# Nanobody variants against a mitochondrial rRNA methyltransferase

The starting design is a 126-residue nanobody modelled against a largely helical surface of mitochondrial rRNA methyltransferase 2 from Neoptera.

Target sequence: MQLRSLPVLILSAINFSTSEVMCKINPKNAKGGSSNNWLRRHLNDPYVELAKNKNYRCRSAFKLLEIDSKLKLFQPGQCVVDCGAAPGSWSQVAVSKTNANGKNENLPKGKVISIDKLQIHPIEGAIILGNLDFTAPEAMVKLTEALDNKQTDIVLSDMAPNSSGIKSMDHDRIMALAFDALRFALQVTKIGGSLVIKIWDGSDTQELFKNMQKHYKIVRRFKPKASHQDSSELFLVAKEFKGP

Starting design: EVQLVESGGGLVQPGGSLRLSCAASGRYFSQFNVAWYRQAPGKGRELVAGITSSGSINYADSVKGRFTISRDNAKNTLYLQMNSLRPEDTAVYYCAAGLGLGGFFGGGGELGYDYWGQGTLVTVSS

Predicted complex (target, then binder):
């Protein structure tokens, strides 16, 4: 295994400051498998510029905002767990929508817990569990402590694997992460809760969808306008958790 | 969709051994929690042993030290090695799989397992 086979992360670290490159850069998100194509598309993307103007860490924030606008995910006072949160743009949205920083004294104060095996820079109003693999046994202990032994209203997963460049292998890897996120959600979600999972659409999407339907009353496929339309990126949104 | 097929049941004398296998279909078997249940004639179904996707294992008190659960994710197979068998072990044995926490690992019980096999009969009799 050659460490030089991870130049995507090195590219993002070498060339960019925090605000433009804090997004999880994955060559698979840049259609065509070339980091040059992804970088060219990223630099010209109006959502990247809008994210800078709104102080979001990356453009993926607008995907979640669009999902919330259409499907009514967030309410003030809710408890949210953000799996694979680095660099933190989805956590920023969740803090704002749930009032987790308490800045609106007229609304209930929410709670946001952000977990990633990567480092997550601090976010006011979020409990940060960086450098922690949420699938590891110790992660459940720390998540339970951060949850104060309570259940969550919403689980978010914008996780993707490092791209291998082989589409079938990359699909299998993101689907494994998606099943991990679903399994986790079943352990921590209160009745009536919601789940949002990113995948790359493929032959096994229907299997994950059916498994989500066993545990949630409503499951929808959603392609945000903020997603690159030539990508296979797709979100599965589940609502009204029925229990494990 | 996960399909589960048990095998290895049969007639065995008290004190004997038997190994049950459960073949699972589906590409994501490694992501599921799995368990063995059994149902004796005229009784309710009871948990025998469970193993989570992360490898955590628990046993019913009645089988501790005699039974060993294991899984082989490469072969999509769950195993139950049953040693020192007793007449009260006579039952239909079921393989179960799910994404929820069931059995010894949480409050879901049988509800934590979405997929079930049709069962394999084990008879312990002289």
């Amino acid at each position: 295994m050659q460490l030089r086979s991870l130049p995507v992360l090195i590219l993002s670290a070498i060339n960019f400051s925090t605000s433009e490159v804090m997004c999880k850069i994955n060559p698979k998100n840049a259609k065509g498998g070339s980091s040059n194509n992804w970088l060219r598309r990223h630099l010209n993307d109006p959502y990247v510029e809008l994210a800078k103007n709104k102080n979001y860490r990356c453009r993926s924030a607008f995907k979640l905002l669009e999902i919330d606008s259409k499907l009514k995910l967030f309410q003030p006072g809710q408890c949210v767990v953000d799996c694979g949160a680095a660099p933190g743009s989805w956590s920023q949205v969740a803090v704002s929508k749930t009032n987790a920083n308490g800045k609106n004294e007229n609304l209930p104060k929410g709670k946001v817990i952000s977990i990633d095996k990567l480092q997550i820079h601090p976010i006011e109003g979020a409990i940060i569990l960086g450098n922690l693999d949420f699938t590891a046994p110790e992660a459940m202990v720390k998540l339970t402590e951060a949850l104060d032994n309570k259940q969550t209203d919403i689980v978010l997963s914008d996780m993707a694997p490092n791209s291998s460049g082989i589409k079938s292998m990359d699909h299998d890897r993101i689907m494994a992460l998606a099943f991990d996120a679903l399994r986790f959600a079943l352990q921590v979600t209160k009745i009536g809760g919601s789940l949002v999972i990113k995948i790359w659409d493929g032959s096994d999407t229907q299997e994950l969808f059916k498994n989500m339907q066993k545990h949630y009353k409503i499951v929808r496929r959603f392609k945000p306008k903020a997603s690159h339309q030539d990508s296979s990126e797709l979100f599965l949104v589940a609502k009204e958790f029925k229990g494990p | 969709e996960v399909q589960l097929v048990e095998s290895g049941g049969g007639l065995v004398q008290p004190g004997g051994s038997l190994r049950l296998s459960c073949a699972a279909s589906g590409r994501y078997f490694s992501q599921f929690n799995v368990a063995w249940y059994r149902q004796a004639p005229g009784k309710g179904r009871e948990l025998v042993a469970g193993i989570t996707s992360s490898g955590s294992i628990n046993y019913a008190d009645s089988v501790k030290g005699r039974f060993t659960i294991s899984r082989d994710n490469a072969k999509n197979t769950l195993y139950l090695q049953m040693n020192s068998l007793r007449p009260e072990d006579t039952a239909v044995y079921y393989c179960a799989a799910g994404l929820g926490l069931g059995g010894f690992f949480g409050g879901g019980g049988e509800l934590g397992y979405d997929y079930w096999g049709q069962g394999t009969l084990v008879t312990v009799s002289s």

Numbering runs sequentially along each chain, without an antibody scheme. In the binder's CDR1, R27 forms salt bridges with target D172 and D204, while Y28 lies against target M175, F179, D204 and E207. Binder Q31 meets target A176, F179 and R183, and binder F32 also rests on target F179. In CDR2, S53 hydrogen-bonds to target R183. In CDR3, L99, L101, D114 and Y115 together cover target F179, L182, Q187, N211, K214 and H215.

All structures and binding effects here are computed and would need experiments to confirm them.

## 1. R27Y+L101Y

Does R27Y+L101Y improve complementarity with the target?

Result: No, predicted binding worsens sharply. Binder R27 originally pairs with target D172 and D204, and binder L101 touches target Q187. The variant has no reliable modelled placement, and this pair alone cannot show which mutation is responsible.

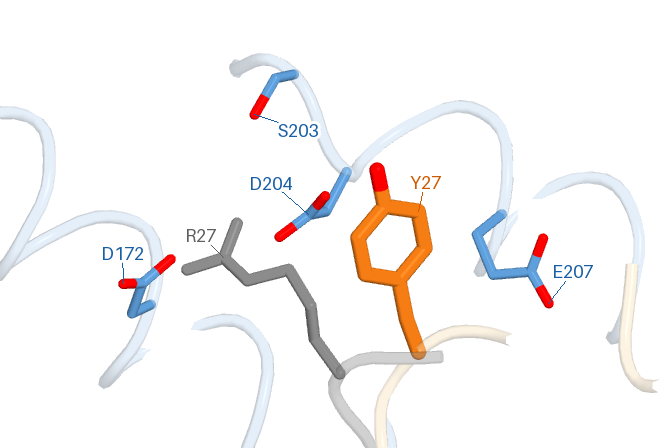
R27Y is shown near target D172, D204 and E207, with the old side chain gray, the new one orange and target residues blue. Here and below, any dashes link polar atoms that lie close in one sampled model; the description keeps to bonds found in a majority of the models.

## 2. R27Y

Would you keep the variant with R27Y alone or drop it?

Result: Drop it; predicted binding suffers badly. Even with binder L101 retained, no dependable complex emerges. Tyrosine lacks the positive charge that pairs with target D172 and D204, which probably explains the loss.

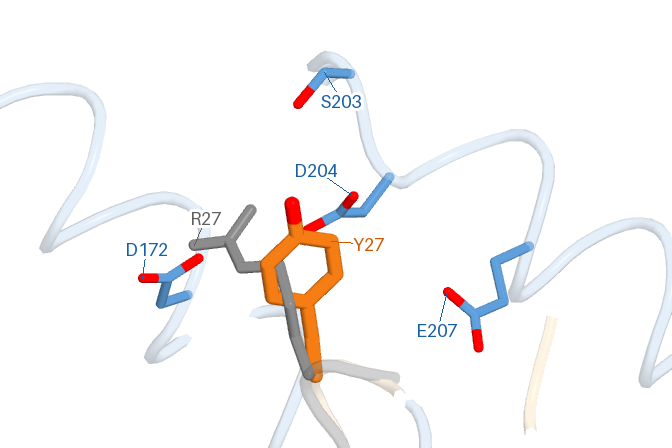
R27Y is shown beside target D172, S203, D204 and E207.

## 3. L101F

Does L101F leave binding intact?

Result: No, it impairs predicted binding. The binder's leucine rests against target Q187, whereas the phenylalanine variant cannot be placed with confidence. Both side chains are hydrophobic, so the ring's size or shape may be the difficulty.

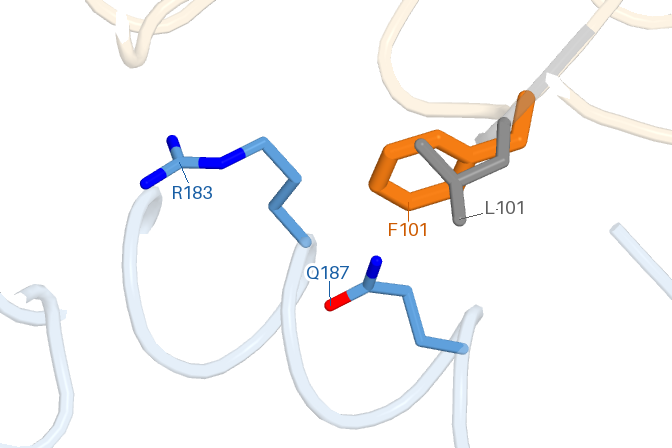
L101F is shown with target R183 and Q187.

## 4. D114S

Does D114S improve the fit at the interface?

Result: No, computed binding worsens. Binder D114 lies against target K214 and hydrogen-bonds to target H215. The serine's contacts are uncertain, but a shorter, neutral side chain plausibly loses both reach and attraction to the lysine.

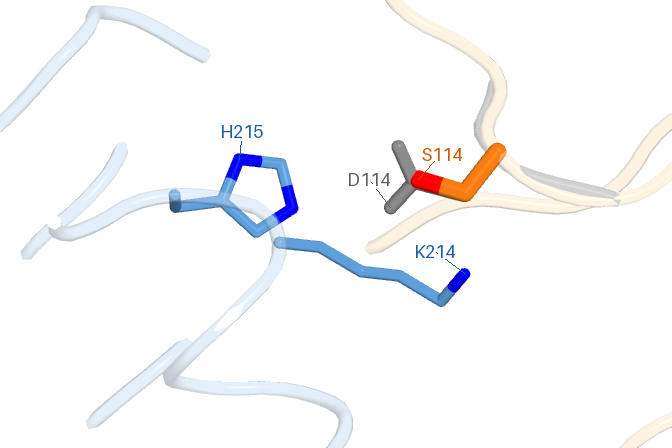
D114S is laid onto the earlier design's pose, beside target K214 and H215.

## 5. L99V

Would you keep the L99V variant or drop it?

Result: Drop it; binding is expected to suffer greatly. Binder L99 nestles against target F179, L182 and N211, a largely hydrophobic patch. The variant finds no convincing pose, perhaps because valine, one carbon shorter, cannot fill that space.

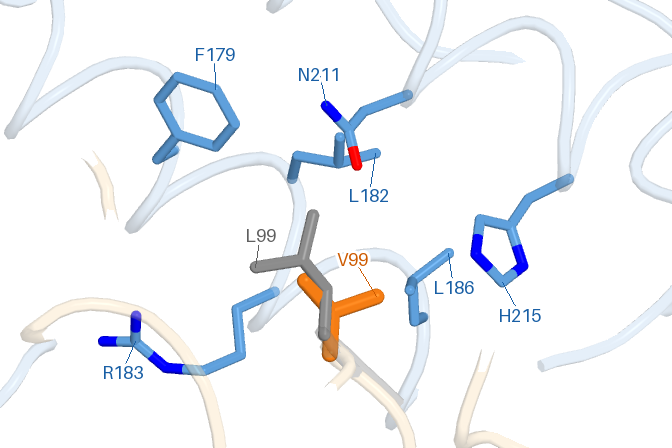
L99V is laid onto the earlier design's pose, near target F179, L182 and N211.

## 6. R27S

Does R27S leave binding intact?

Result: No, it severely impairs predicted binding. No clear binding arrangement remains. Small serine, like bulky tyrosine, cannot form salt bridges with target D172 and D204, suggesting that lost charge matters more than crowding.

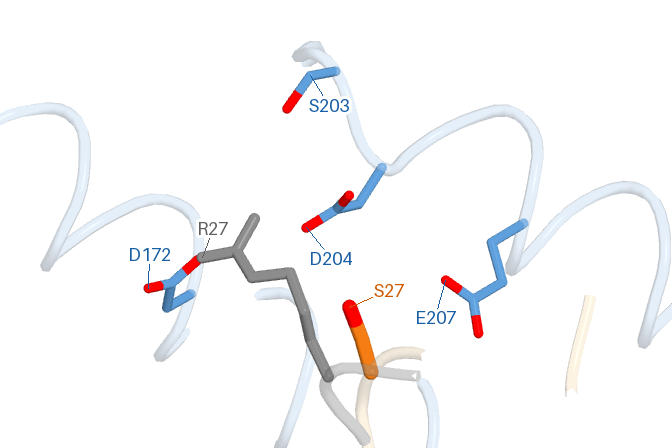
R27S is laid onto the earlier design's pose, near target D172, D204 and E207.

## 7. Y28F

Does Y28F improve complementarity with the target?

Result: Yes, predicted binding improves greatly, and this becomes the best design so far. The ring keeps its contacts with target M175, F179, D204 and E207 but gives up the hydrogen bond to D204. Binder S53 also loses its bond to target R183.

Burying a hydroxyl means stripping water from it, and here that may cost more than its hydrogen bond repays. The contacts alone do not explain the gain.

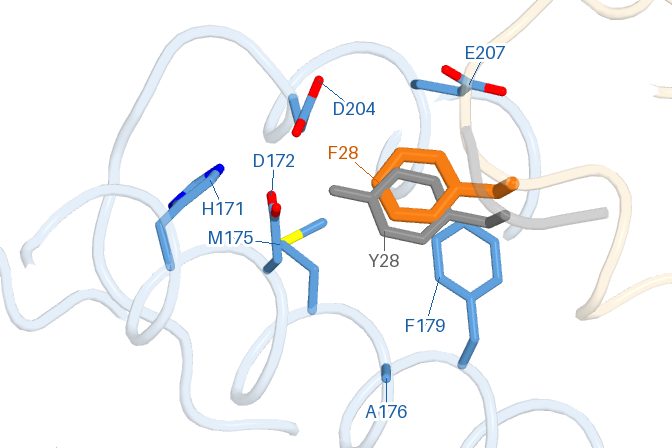
Y28F is shown among target M175, F179, D204 and E207.

## 8. D114Q

With Y28F carried forward, would you keep D114Q or drop it?

Result: Drop it; modelled binding suffers heavily. Glutamine still touches target K214 and H215, but the hydrogen bond to H215 disappears. Since both shorter and longer neutral replacements fare poorly, aspartate's charge and geometry probably suit this spot.

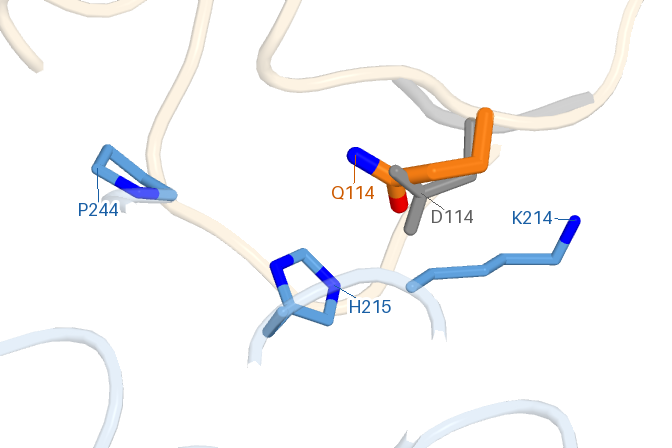
D114Q is shown with target K214, H215 and P244.

## 9. F28V+D114Q

Does F28V+D114Q leave binding intact?

Result: No, it strongly impairs predicted binding. The binder gives up its ring against target M175 and F179 and its carboxylate beside target K214 and H215, and its placement becomes uncertain. D114Q is already damaging alone, so valine's share is unknown.

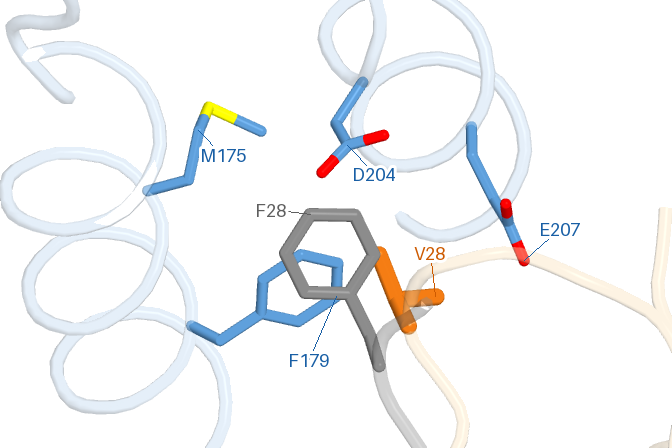
F28V is shown with target M175, F179, D204 and E207.

## 10. F32Q

Does F32Q make the interface more complementary?

Result: No, computed binding becomes much worse. In the best design so far, binder F32 only grazes target N211, yet the glutamine variant has no trustworthy pose. So light a contact does not explain the loss; the aromatic ring might help hold CDR1 in shape.

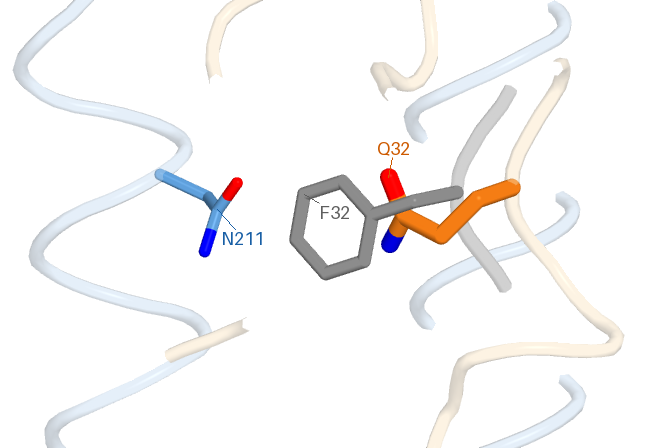
F32Q is shown beside target N211.

## 11. F28I+L101Q

Would you keep the F28I+L101Q variant or drop it?

Result: Drop it; predicted binding falls steeply. The mutations replace the binder's ring beside target M175 and F179 and its leucine against target Q187, and no new contacts can be reliably assigned. Branched isoleucine may substitute poorly for a flat ring, but neither mutation is tested alone.

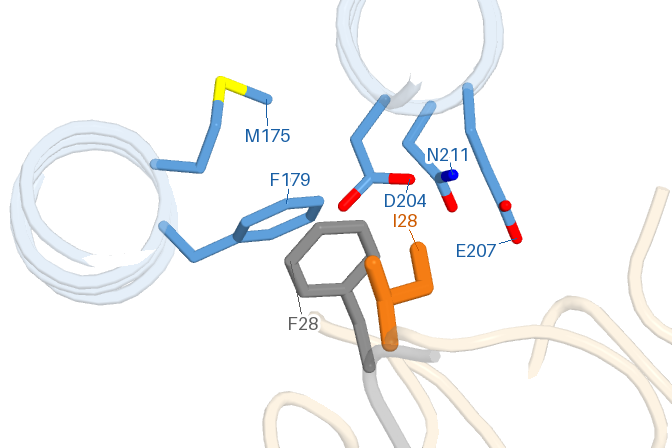
F28I is shown among target M175, F179, D204, E207 and N211.

## 12. R27Y with F28 in place

Does R27Y leave binding intact now that the binder carries F28?

Result: No, it again greatly impairs predicted binding. Arginine still pairs with target D172 and D204 in the best design so far, and with tyrosine the model settles on no clear complex. The gain next door apparently cannot offset losing those salt bridges.

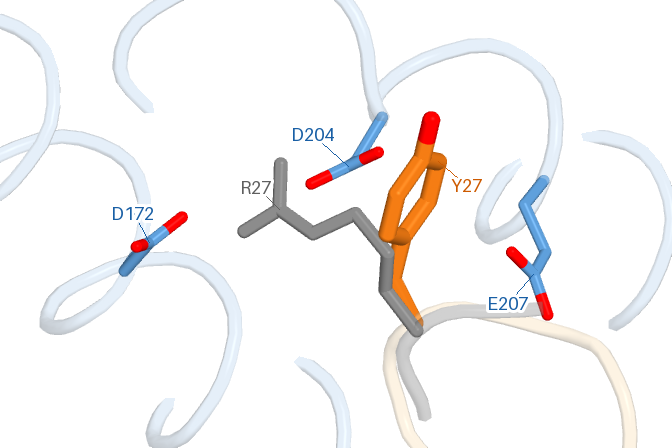
R27Y is shown with target D172, D204 and E207.

## 13. R27A

Does R27A improve the fit with the target?

Result: No, binding is predicted to worsen drastically. Alanine offers target D172 and D204 neither reach nor charge, and the binder's position is unresolved. Aromatic, small polar and small nonpolar replacements all lose, pointing to a need for a long, positive side chain.

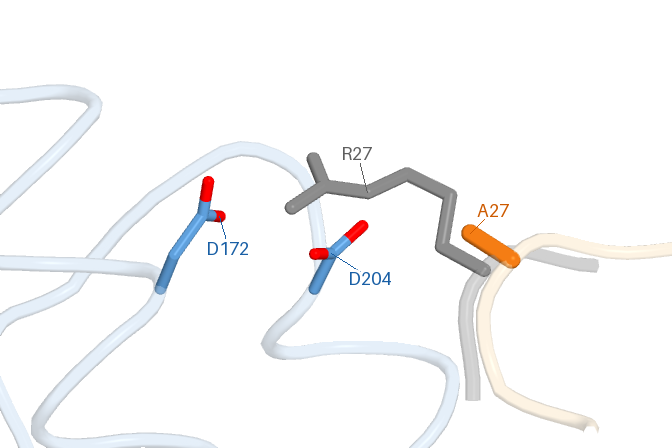
R27A is shown beside target D172 and D204.

## 14. S53Y

Would you keep the S53Y variant or drop it?

Result: Keep it; predicted binding improves greatly, making Y28F+S53Y the best design so far. Serine scarcely reaches target R183, whereas tyrosine lies against it. Binder F32 also gains steadier contact with target N211. Aromatic rings often sit favorably against arginine's flat, charged end, which may account for the gain.

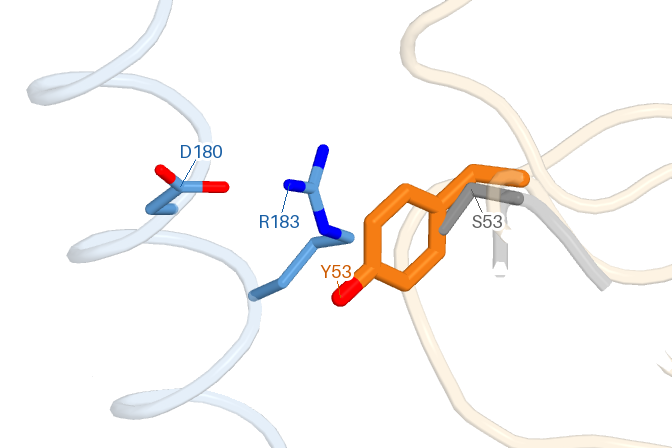
S53Y is shown with target D180 and R183.

## 15. F32Y+S54R

Does adding F32Y+S54R leave binding intact?

Result: Yes, and predicted binding improves, so both mutations are kept. Binder Y32 retains the contact with target N211 and adds hydrogen bonds to target E207 and N211. Binder S54 has no consistent partner, but its arginine replacement hydrogen-bonds to the backbone of target T135, in a loop.

Elsewhere, binder Q31 gains contact with target A176, and binder Y115 fits more closely against target N211. Both mutations plausibly help by reaching new polar partners, but their contributions cannot be separated.

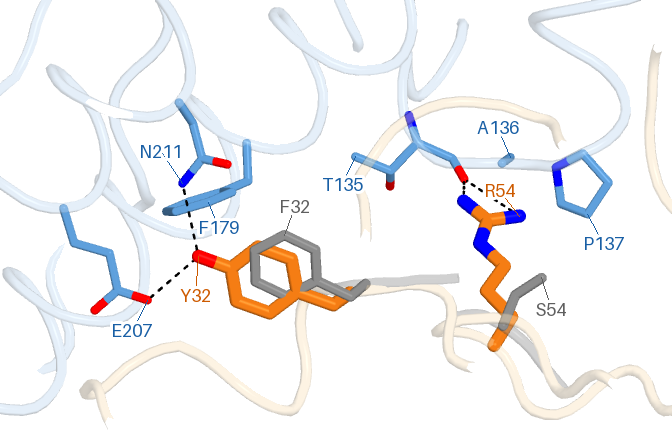
F32Y+S54R is shown with target T135, P137, F179, E207 and N211.

## The overall best design

The best design carries Y28F+F32Y+S53Y+S54R. Its interface is modelled with confidence, and it is predicted to bind far better than the start.

Final sequence: EVQLVESGGGLVQPGGSLRLSCAASGRFFSQYNVAWYRQAPGKGRELVAGITYRGSINYADSVKGRFTISRDNAKNTLYLQMNSLRPEDTAVYYCAAGLGLGGFFGGGGELGYDYWGQGTLVTVSS

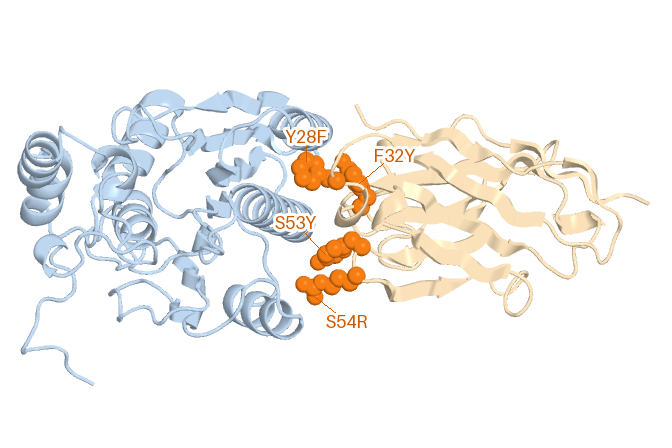
The whole final complex shows the target in pale blue, the binder in pale orange and the side chains that differ from the start as orange spheres.

## What this target wants from a binder

The predictions favor a hydrophobic center with charged partners around it. Binder F28 supplies a plain aromatic ring against target M175 and F179, while binder L99 reaches target F179 and L182. Positive binder R27 pairs with target D172 and D204, and negative binder D114 sits by target K214 and H215.

They also favor tyrosine at binder position 53 against target R183, leucine over phenylalanine at binder position 101, and a ring at binder position 32, with Y32 and R54 supported as a pair. Binder Q31 and Y115 hydrogen-bond to target R183 and N211 respectively, though no variant tests them.

The changes to avoid, on these predictions, are neutralizing binder R27 or D114, shortening binder L99, removing the ring at binder position 32 and restoring the hydroxyl at binder position 28.